The target was a DUF4440 domain-containing protein from Rhodobacterales.

Target sequence: MTDLETTLWESEKSFWMEGADFYESRLADGALMVLPYPVGLMRRDAAIDAIRQAPRWGGVELSDRAVTRRGATAVLSYRATGWRDGDGVPYRALCASTYVEDDDGTWLMLAHNQQALGEDVV

Starting binder: SVEKKVYARLVSGSQPKEILDFYAELHEEFKDLEEGEEAREYLKELVEGTKEHYNLSEEDVEYYREFLEQ

The two are predicted to dock like this:
């Protein structure tokens, strides 16, 4: 795994586990989120506001990971498995995230989408 | 508002039962407030939308439909 790929996967995990300060520093201008019903579509600042009040994941596993890069754009796809307070069934989703490199060489998330998975996911 | 609370709690993703339980919690929080009727109608729409989007059965949502009529 390249150094960039490691950086992107660490950033992706942080978006699951960290709070609003991380989102504010690492979401690109104009970032767009597509989240499962009922949340749906959110723009950057709405997502930051929502995360500020949200509980964060106690643990997350990112599996079936793939990265495709074209210049200053990288797309990640993966399966997420998340746990809150260690009770109940984990949350599972198929996800994609788009990162862009800013002028300082920092990779910022420009887009993220989740497809929540049902019981019969094999 | 009830909508803002929905977004804040659910922005991180949740299992359908957790989602439905949260709708019930919000109903209890808002039902005696001035906006209680509007909140209840919104939550009823969310129960049906959650059933559709997560492919839940009638049995999975029956309790919540009844709960929201209180």
């Amino acid at each position: 795994m390249t150094d960039l790929e490691t950086t992107l996967w660490e950033s992706e995990k942080s978006f699951w586990m960290e709070g609003a300060d991380f989102y504010e520093s690492r979401l690109a201008d104009g970032a767009l989120m597509v989240l499962p019903y009922p949340v749906g579509l959110m723009r950057r600042d709405a997502a930051i506001d929502a995360i500020r009040q949200a509980p964060r994941w106690g643990g997350v596993e990112l599996s079936d990971r793939a990265v495709t890069r074209r210049g200053a754009t990288a797309v990640l796809s993966y399966r997420a498995t998340g746990w809150r307070d260690g009770d109940g069934v984990p949350y599972r989703a198929l996800c994609a995230s788009t990162y862009v490199e800013d002028d300082d060489g920092t990779w910022l998330m420009l887009a993220h989408n989740q497809q929540a998975l049902g019981e019969d996911v094999v | 508002s009830v909508e803002k609370k929905v977004y804040a709690r659910l922005v991180s993703g949740s299992q359908p039962k957790e989602i439905l339980d949260f709708y019930a919690e919000l109903h209890e929080e808002f039902k005696d407030l001035e906006e209680g009727e509007e909140a209840r109608e919104y939550l009823k729409e969310l129960v049906e939308g959650t059933k559709e989007h997560y492919n839940l059965s009638e049995e999975d949502v029956e309790y919540y439909r009844e709960f929201l009529e209180q």

Every structure here was a computer model, and every effect on binding was predicted from those models rather than measured.

The first mutant, which changed binder arginine 9 to tyrosine and glycine 13 to threonine, showed greatly reduced predicted binding. Arg9 had sat near the target's like-charged Arg84, while the backbone of Gly13, in the loop after helix 1, had hydrogen-bonded to that same arginine. The mutant could not be placed reliably on the target. A branched threonine may have strained the loop, although either swap could have been responsible.

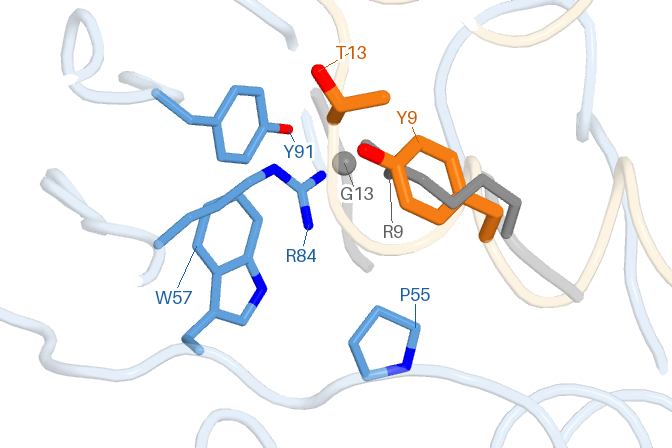
Glycine 13 to threonine and arginine 9 to tyrosine near target Trp57 and Arg84, with old side chains gray, new ones orange and target residues blue. Here and below, any dashes link polar atoms that lie close in one sampled model; the discussion ignores those that don't recur across predictions.

Relative to the starting design, glycine 13 to alanine with glutamine 15 to asparagine seemed to disfavor the modelled complex. Ala13 lost the backbone bond to target Arg84 and only grazed it. Asn15 rested against target Val121, giving up the glutamine's hydrogen bond to the target's Pro90 backbone. Binder Ser12 and Thr50 also lost contacts, suggesting that the disturbance had spread.

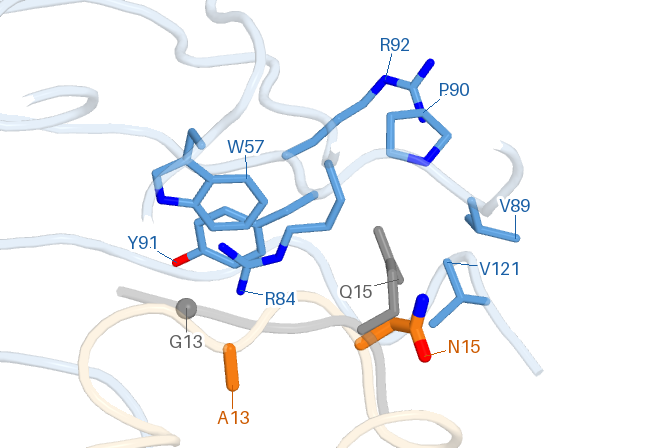
Glycine 13 to alanine and glutamine 15 to asparagine, with target Trp57, Arg84, Pro90 and Val121.

For valine 11 to leucine with leucine 46 to tyrosine, the predicted call was much weaker binding. In the binder's loop, Val11 had packed against target Ala50 and Ile51, and on helix 3, Leu46 had leaned on target Tyr37. Both replacements were larger and might have crowded those surfaces, but no dependable model of the complex emerged to show it.

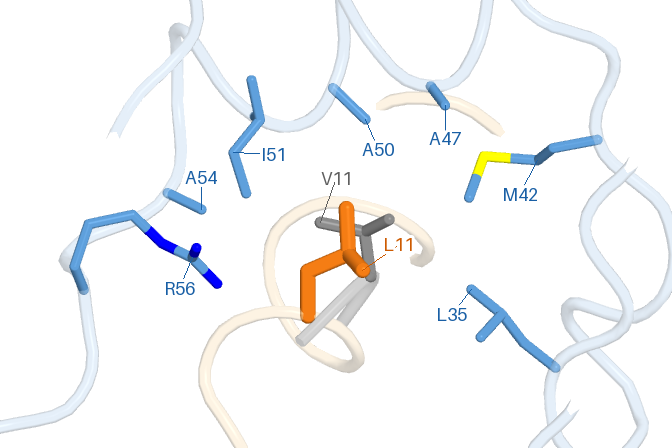
Valine 11 to leucine beside target Leu35, Ala50 and Ile51.

Versus the working design, still the original sequence, serine 12 to alanine with leucine 46 to asparagine was predicted to bind far worse. Ser12 had hydrogen-bonded to target Arg56 and, through its backbone, to Trp57. Alanine removed its hydroxyl, while asparagine put a polar amide where leucine had covered target Tyr37. Either loss could explain why the binder found no convincing position.

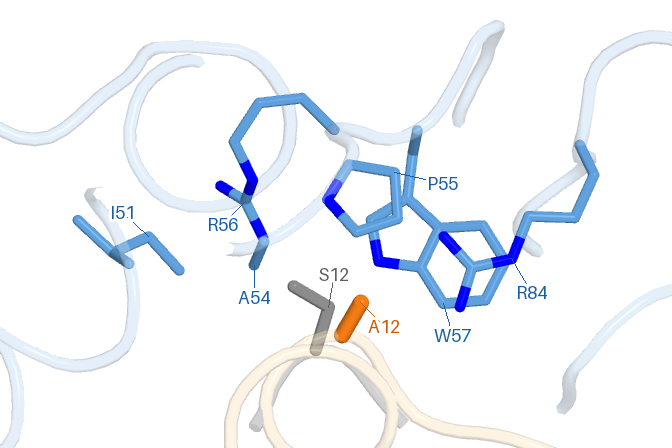
Serine 12 to alanine near target Arg56, Trp57 and Arg84.

Given leucine 10 to tryptophan and glycine 49 to methionine, predicted binding dropped sharply. Leu10, at the end of helix 1, had packed on target Pro38, and Gly49 on helix 3 had just brushed target Tyr37. The placement became unreliable, perhaps because the added bulk left too little room for this target loop.

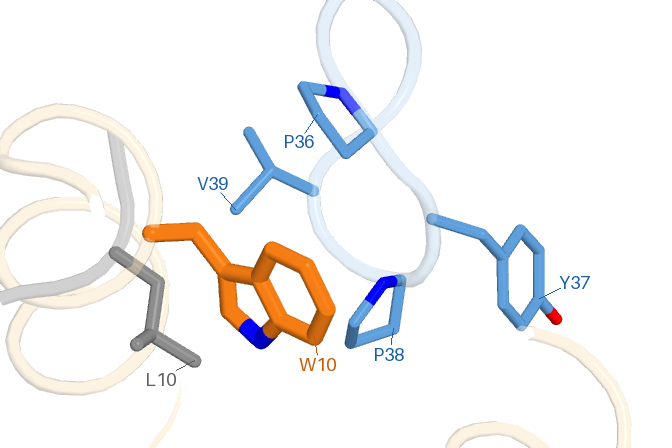
Leucine 10 to tryptophan beside the target loop from Pro36 to Val39.

Serine 12 to phenylalanine with serine 14 to lysine came out as affinity-reducing in the prediction. Phe12 found hydrophobic company in target Tyr23, Met33, Leu35 and Ile51, and its backbone bonded to target Arg84, but the serine's bonds to Arg56 and Trp57 were gone. Lys14 replaced a hydrogen bond to Arg84 with a positive charge beside it. The new packing apparently did not cover these costs.

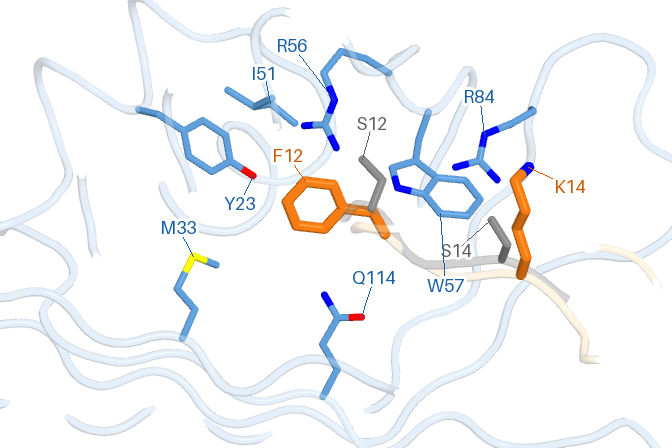
Serine 12 to phenylalanine and serine 14 to lysine among target Tyr23, Met33, Ile51, Arg56 and Arg84.

The mutant with valine 11 to tyrosine and threonine 50 to leucine showed a large loss of predicted binding. Binder Thr50 had packed on target Tyr37, and Val11 on target Ala50 and Ile51, but the new contacts could not be modelled with confidence. As with the earlier leucine, a larger residue at position 11 may have fitted poorly, though again it was not tested alone.

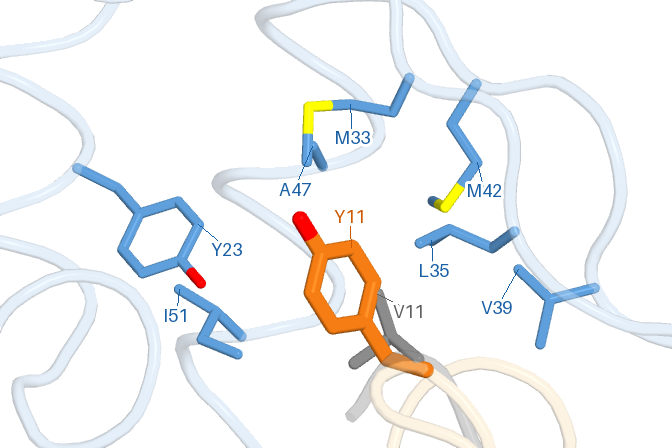
Valine 11 to tyrosine among target Leu35, Val39, Met42 and Ile51.

Changing glycine 13 to proline and leucine 46 to methionine seemed to strongly disfavor the complex, and the prediction settled on no clear arrangement. Proline restricts the backbone and lacks an amide hydrogen, a drastic change where glycine had bonded to target Arg84. Together with the threonine and alanine results, this suggested a need for glycine, although methionine could also have upset the packing on target Tyr37.

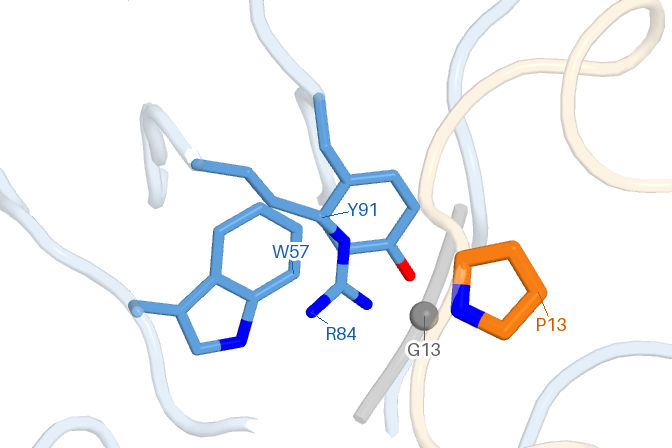
Glycine 13 to proline near target Trp57, Arg84 and Tyr91, with the mutant laid onto the earlier design's pose.

For histidine 53 to asparagine with aspartate 60 to glutamate, the predicted call was stronger binding. On binder helix 3, Asn53 packed against target Tyr37 just as the histidine had. Position 60, on helix 4, made no lasting target contact with either side chain. The contacts therefore did not explain the gain. Both swaps entered the working design.

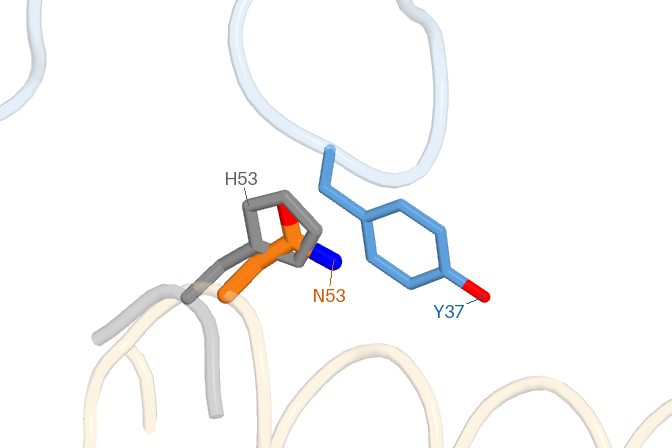
Histidine 53 to asparagine beside target Tyr37.

Versus that new working design, tyrosine 7 to lysine with glutamine 15 to asparagine was predicted to bind better. On helix 1, Lys7 only skimmed target Val39, where the tyrosine had packed. Gln15 had rested on target Val89 and bonded to the Pro90 backbone, whereas the shorter Asn15 hydrogen-bonded to the backbones of both. That may have helped, but the same swap had fared worse alongside Ala13, so its value probably depended on its surroundings. Both swaps were kept.

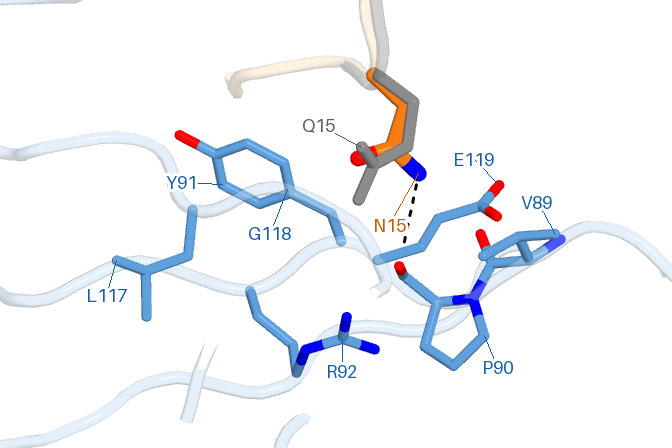
Glutamine 15 to asparagine near target Val89, Pro90 and Glu119.

With leucine 10 to phenylalanine and glutamate 18 to arginine, predicted binding fell. Arg18 on helix 2 formed a salt bridge with target Asp87, which the glutamate had not reached, and binder Ile19 gained packing on target Pro38. However, Phe10 made only glancing contact with Pro38, and binder Ser14 lost its bond to target Arg84. These losses seemed to outweigh the new charge pair.

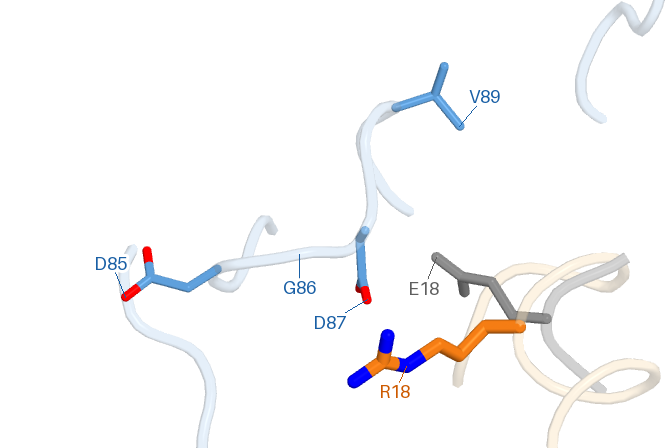
Glutamate 18 to arginine near target Asp85, Asp87 and Val89.

Serine 12 to leucine with asparagine 15 to leucine was predicted to be strongly affinity-reducing. Neither leucine could supply the side-chain hydrogen bonds that Ser12 had made to target Arg56 and Asn15 to the target's Val89 and Pro90 backbone. No trustworthy complex was found, consistent with the binder's loop relying on these polar anchors.

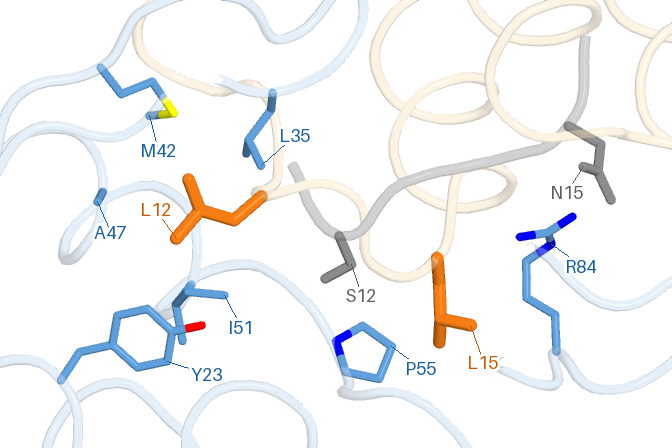
Serine 12 to leucine and asparagine 15 to leucine, with target Leu35, Ile51, Pro55 and Arg84.

The mutant carrying lysine 4 to asparagine and arginine 9 to lysine showed reduced predicted binding. In the working design, Lys4 on helix 1 had formed a salt bridge with target Asp49, and neutral Asn4 made no stable contact. Lys9 stayed clear of target Arg84, which should have eased repulsion. Losing the salt bridge, along with binder Thr50's packing on target Tyr37, may have mattered more.

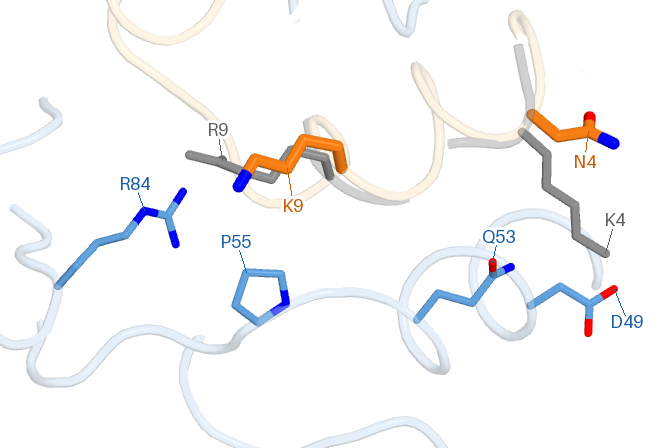
Arginine 9 to lysine and lysine 4 to asparagine, with target Asp49, Gln53 and Arg84.

Relative to the working design, alanine 8 to threonine with serine 14 to tyrosine seemed to favor the modelled complex. Thr8 kept the alanine's contact with target Gln53 and also reached Ala50 on the same target helix. Tyr14 traded the serine's hydrogen bond for packing against target Arg84, a good chemical match because aromatic rings sit well against arginine. Binder Arg9 no longer lay close to Arg84, though Ser12 lost its backbone bond to target Trp57. Either swap could have driven the gain, and both were carried forward.

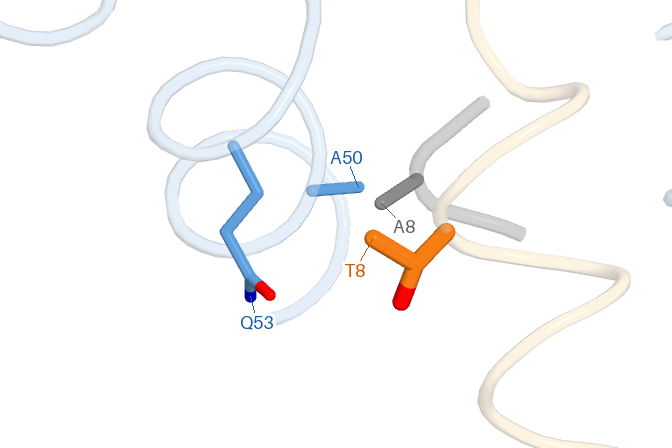
Alanine 8 to threonine beside target Ala50 and Gln53.

For threonine 50 to phenylalanine with tyrosine 54 to phenylalanine, the predicted call was a steep loss of binding. Both binder residues had packed on target Tyr37, and Tyr54 had also hydrogen-bonded to its backbone. Removing that hydroxyl while adding a bulky ring one helical turn away may have spoiled the fit. The model was too uncertain to say which mattered more.

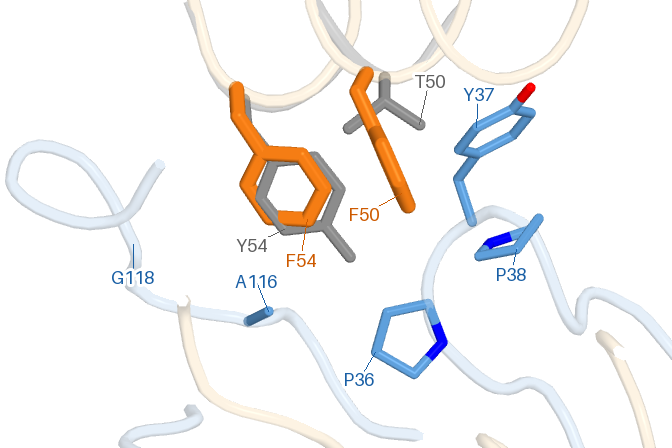
Tyrosine 54 to phenylalanine and threonine 50 to phenylalanine around target Pro36, Tyr37 and Pro38.

Versus the working design, tyrosine 23 to isoleucine with threonine 50 to phenylalanine was predicted to bind far worse. Phe50 packed on target Tyr37 and Pro38, but Ile23 on binder helix 2 lost the tyrosine's contact with Pro38, and binder Val6 came off that proline too. Binder Tyr14 moved from target Arg84 to Pro36, and Ser12 regained its backbone bond to target Trp57 while losing Arg56. Binder Arg9 again approached Arg84. The new ring's packing apparently could not offset so wide a rearrangement.

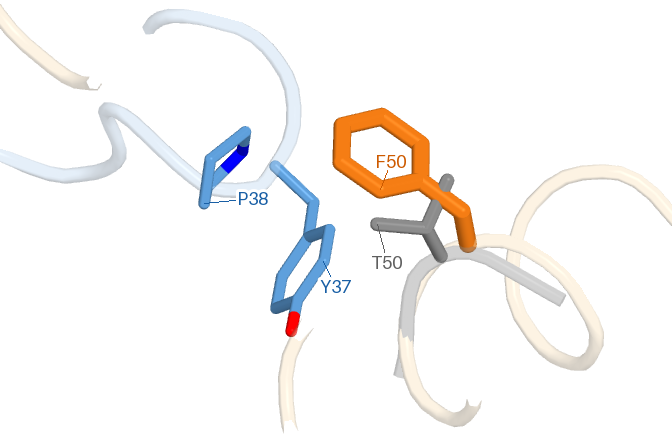
Threonine 50 to phenylalanine beside target Tyr37 and Pro38.

Given serine 12 to isoleucine and glycine 49 to asparagine, predicted binding dropped heavily. Ile12 kept the backbone bond that Ser12 by then made to target Arg84, but exchanged the bond to Arg56 for packing on target Leu35 and Val39. Asn49 gained a hydrogen bond and packing with target Tyr37. The binder shifted, however, pulling Val11 off target Ile51 and breaking Asn15's bonds to the target backbone. The local gains seemed to come at the expense of established anchors.

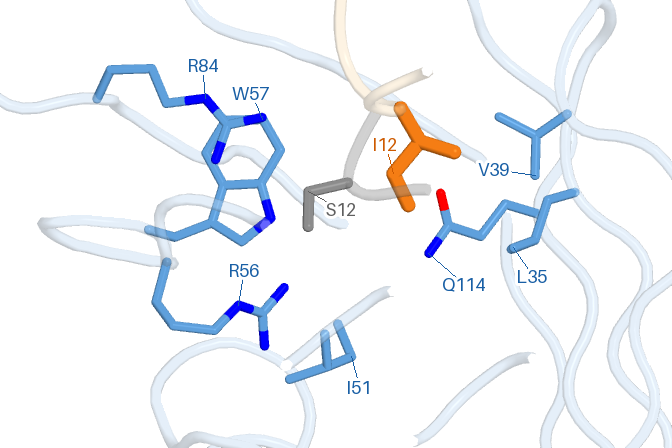
Serine 12 to isoleucine among target Leu35, Val39, Arg56 and Arg84.

The best design overall was the one completed by Thr8 and Tyr14, which also carried Lys7, Asn15, Asn53 and Glu60. It was predicted to bind far better than the start, with a confidently modelled interface.

Final binder: SVEKKVKTRLVSGYNPKEILDFYAELHEEFKDLEEGEEAREYLKELVEGTKENYNLSEEEVEYYREFLEQ

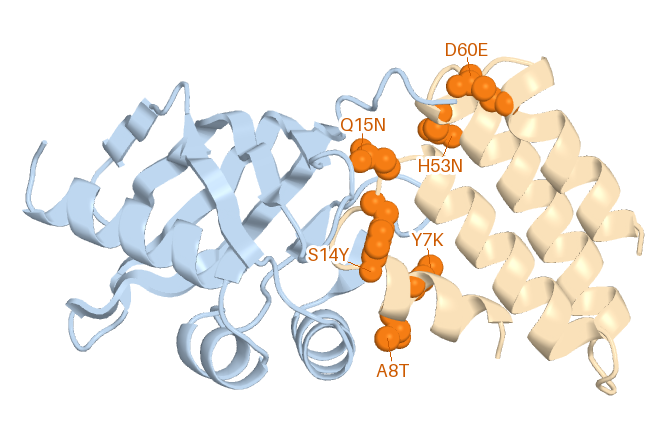
The whole final complex, with the target pale blue, the binder pale orange and the side chains that differ from the start as orange spheres.

Since all swaps came in pairs, the preferences at single positions remained inferences. The predictions favored a close fit around the target's Tyr37 to Val39 loop. Binder Val6, Leu10, Tyr23 and Leu46 covered Pro38, and Lys7 lay against Val39. Leu46, Thr50, Asn53 and Tyr54 surrounded Tyr37, with Tyr54 also bonding to its backbone. On the target helix holding Ala50, Ile51 and Gln53, compact side chains did well, namely threonine at binder position 8 and valine at 11. Lysine at 4 looked worth keeping near target Asp49, although that salt bridge was not a steady feature of the final model.

In the binder's loop, the predictions favored a small hydroxyl at 12 for target Arg56, glycine at 13 for a backbone bond to Arg84, an aromatic ring at 14 against that arginine, and a short amide at 15 for the Val89 and Pro90 backbone. They argued against hydrophobic replacements for Ser12, any side chain at 13, positive charge at 14, extra bulk at 10, 11, 49 or 50, and replacing Leu46. New contacts tended not to pay when they displaced the existing anchors.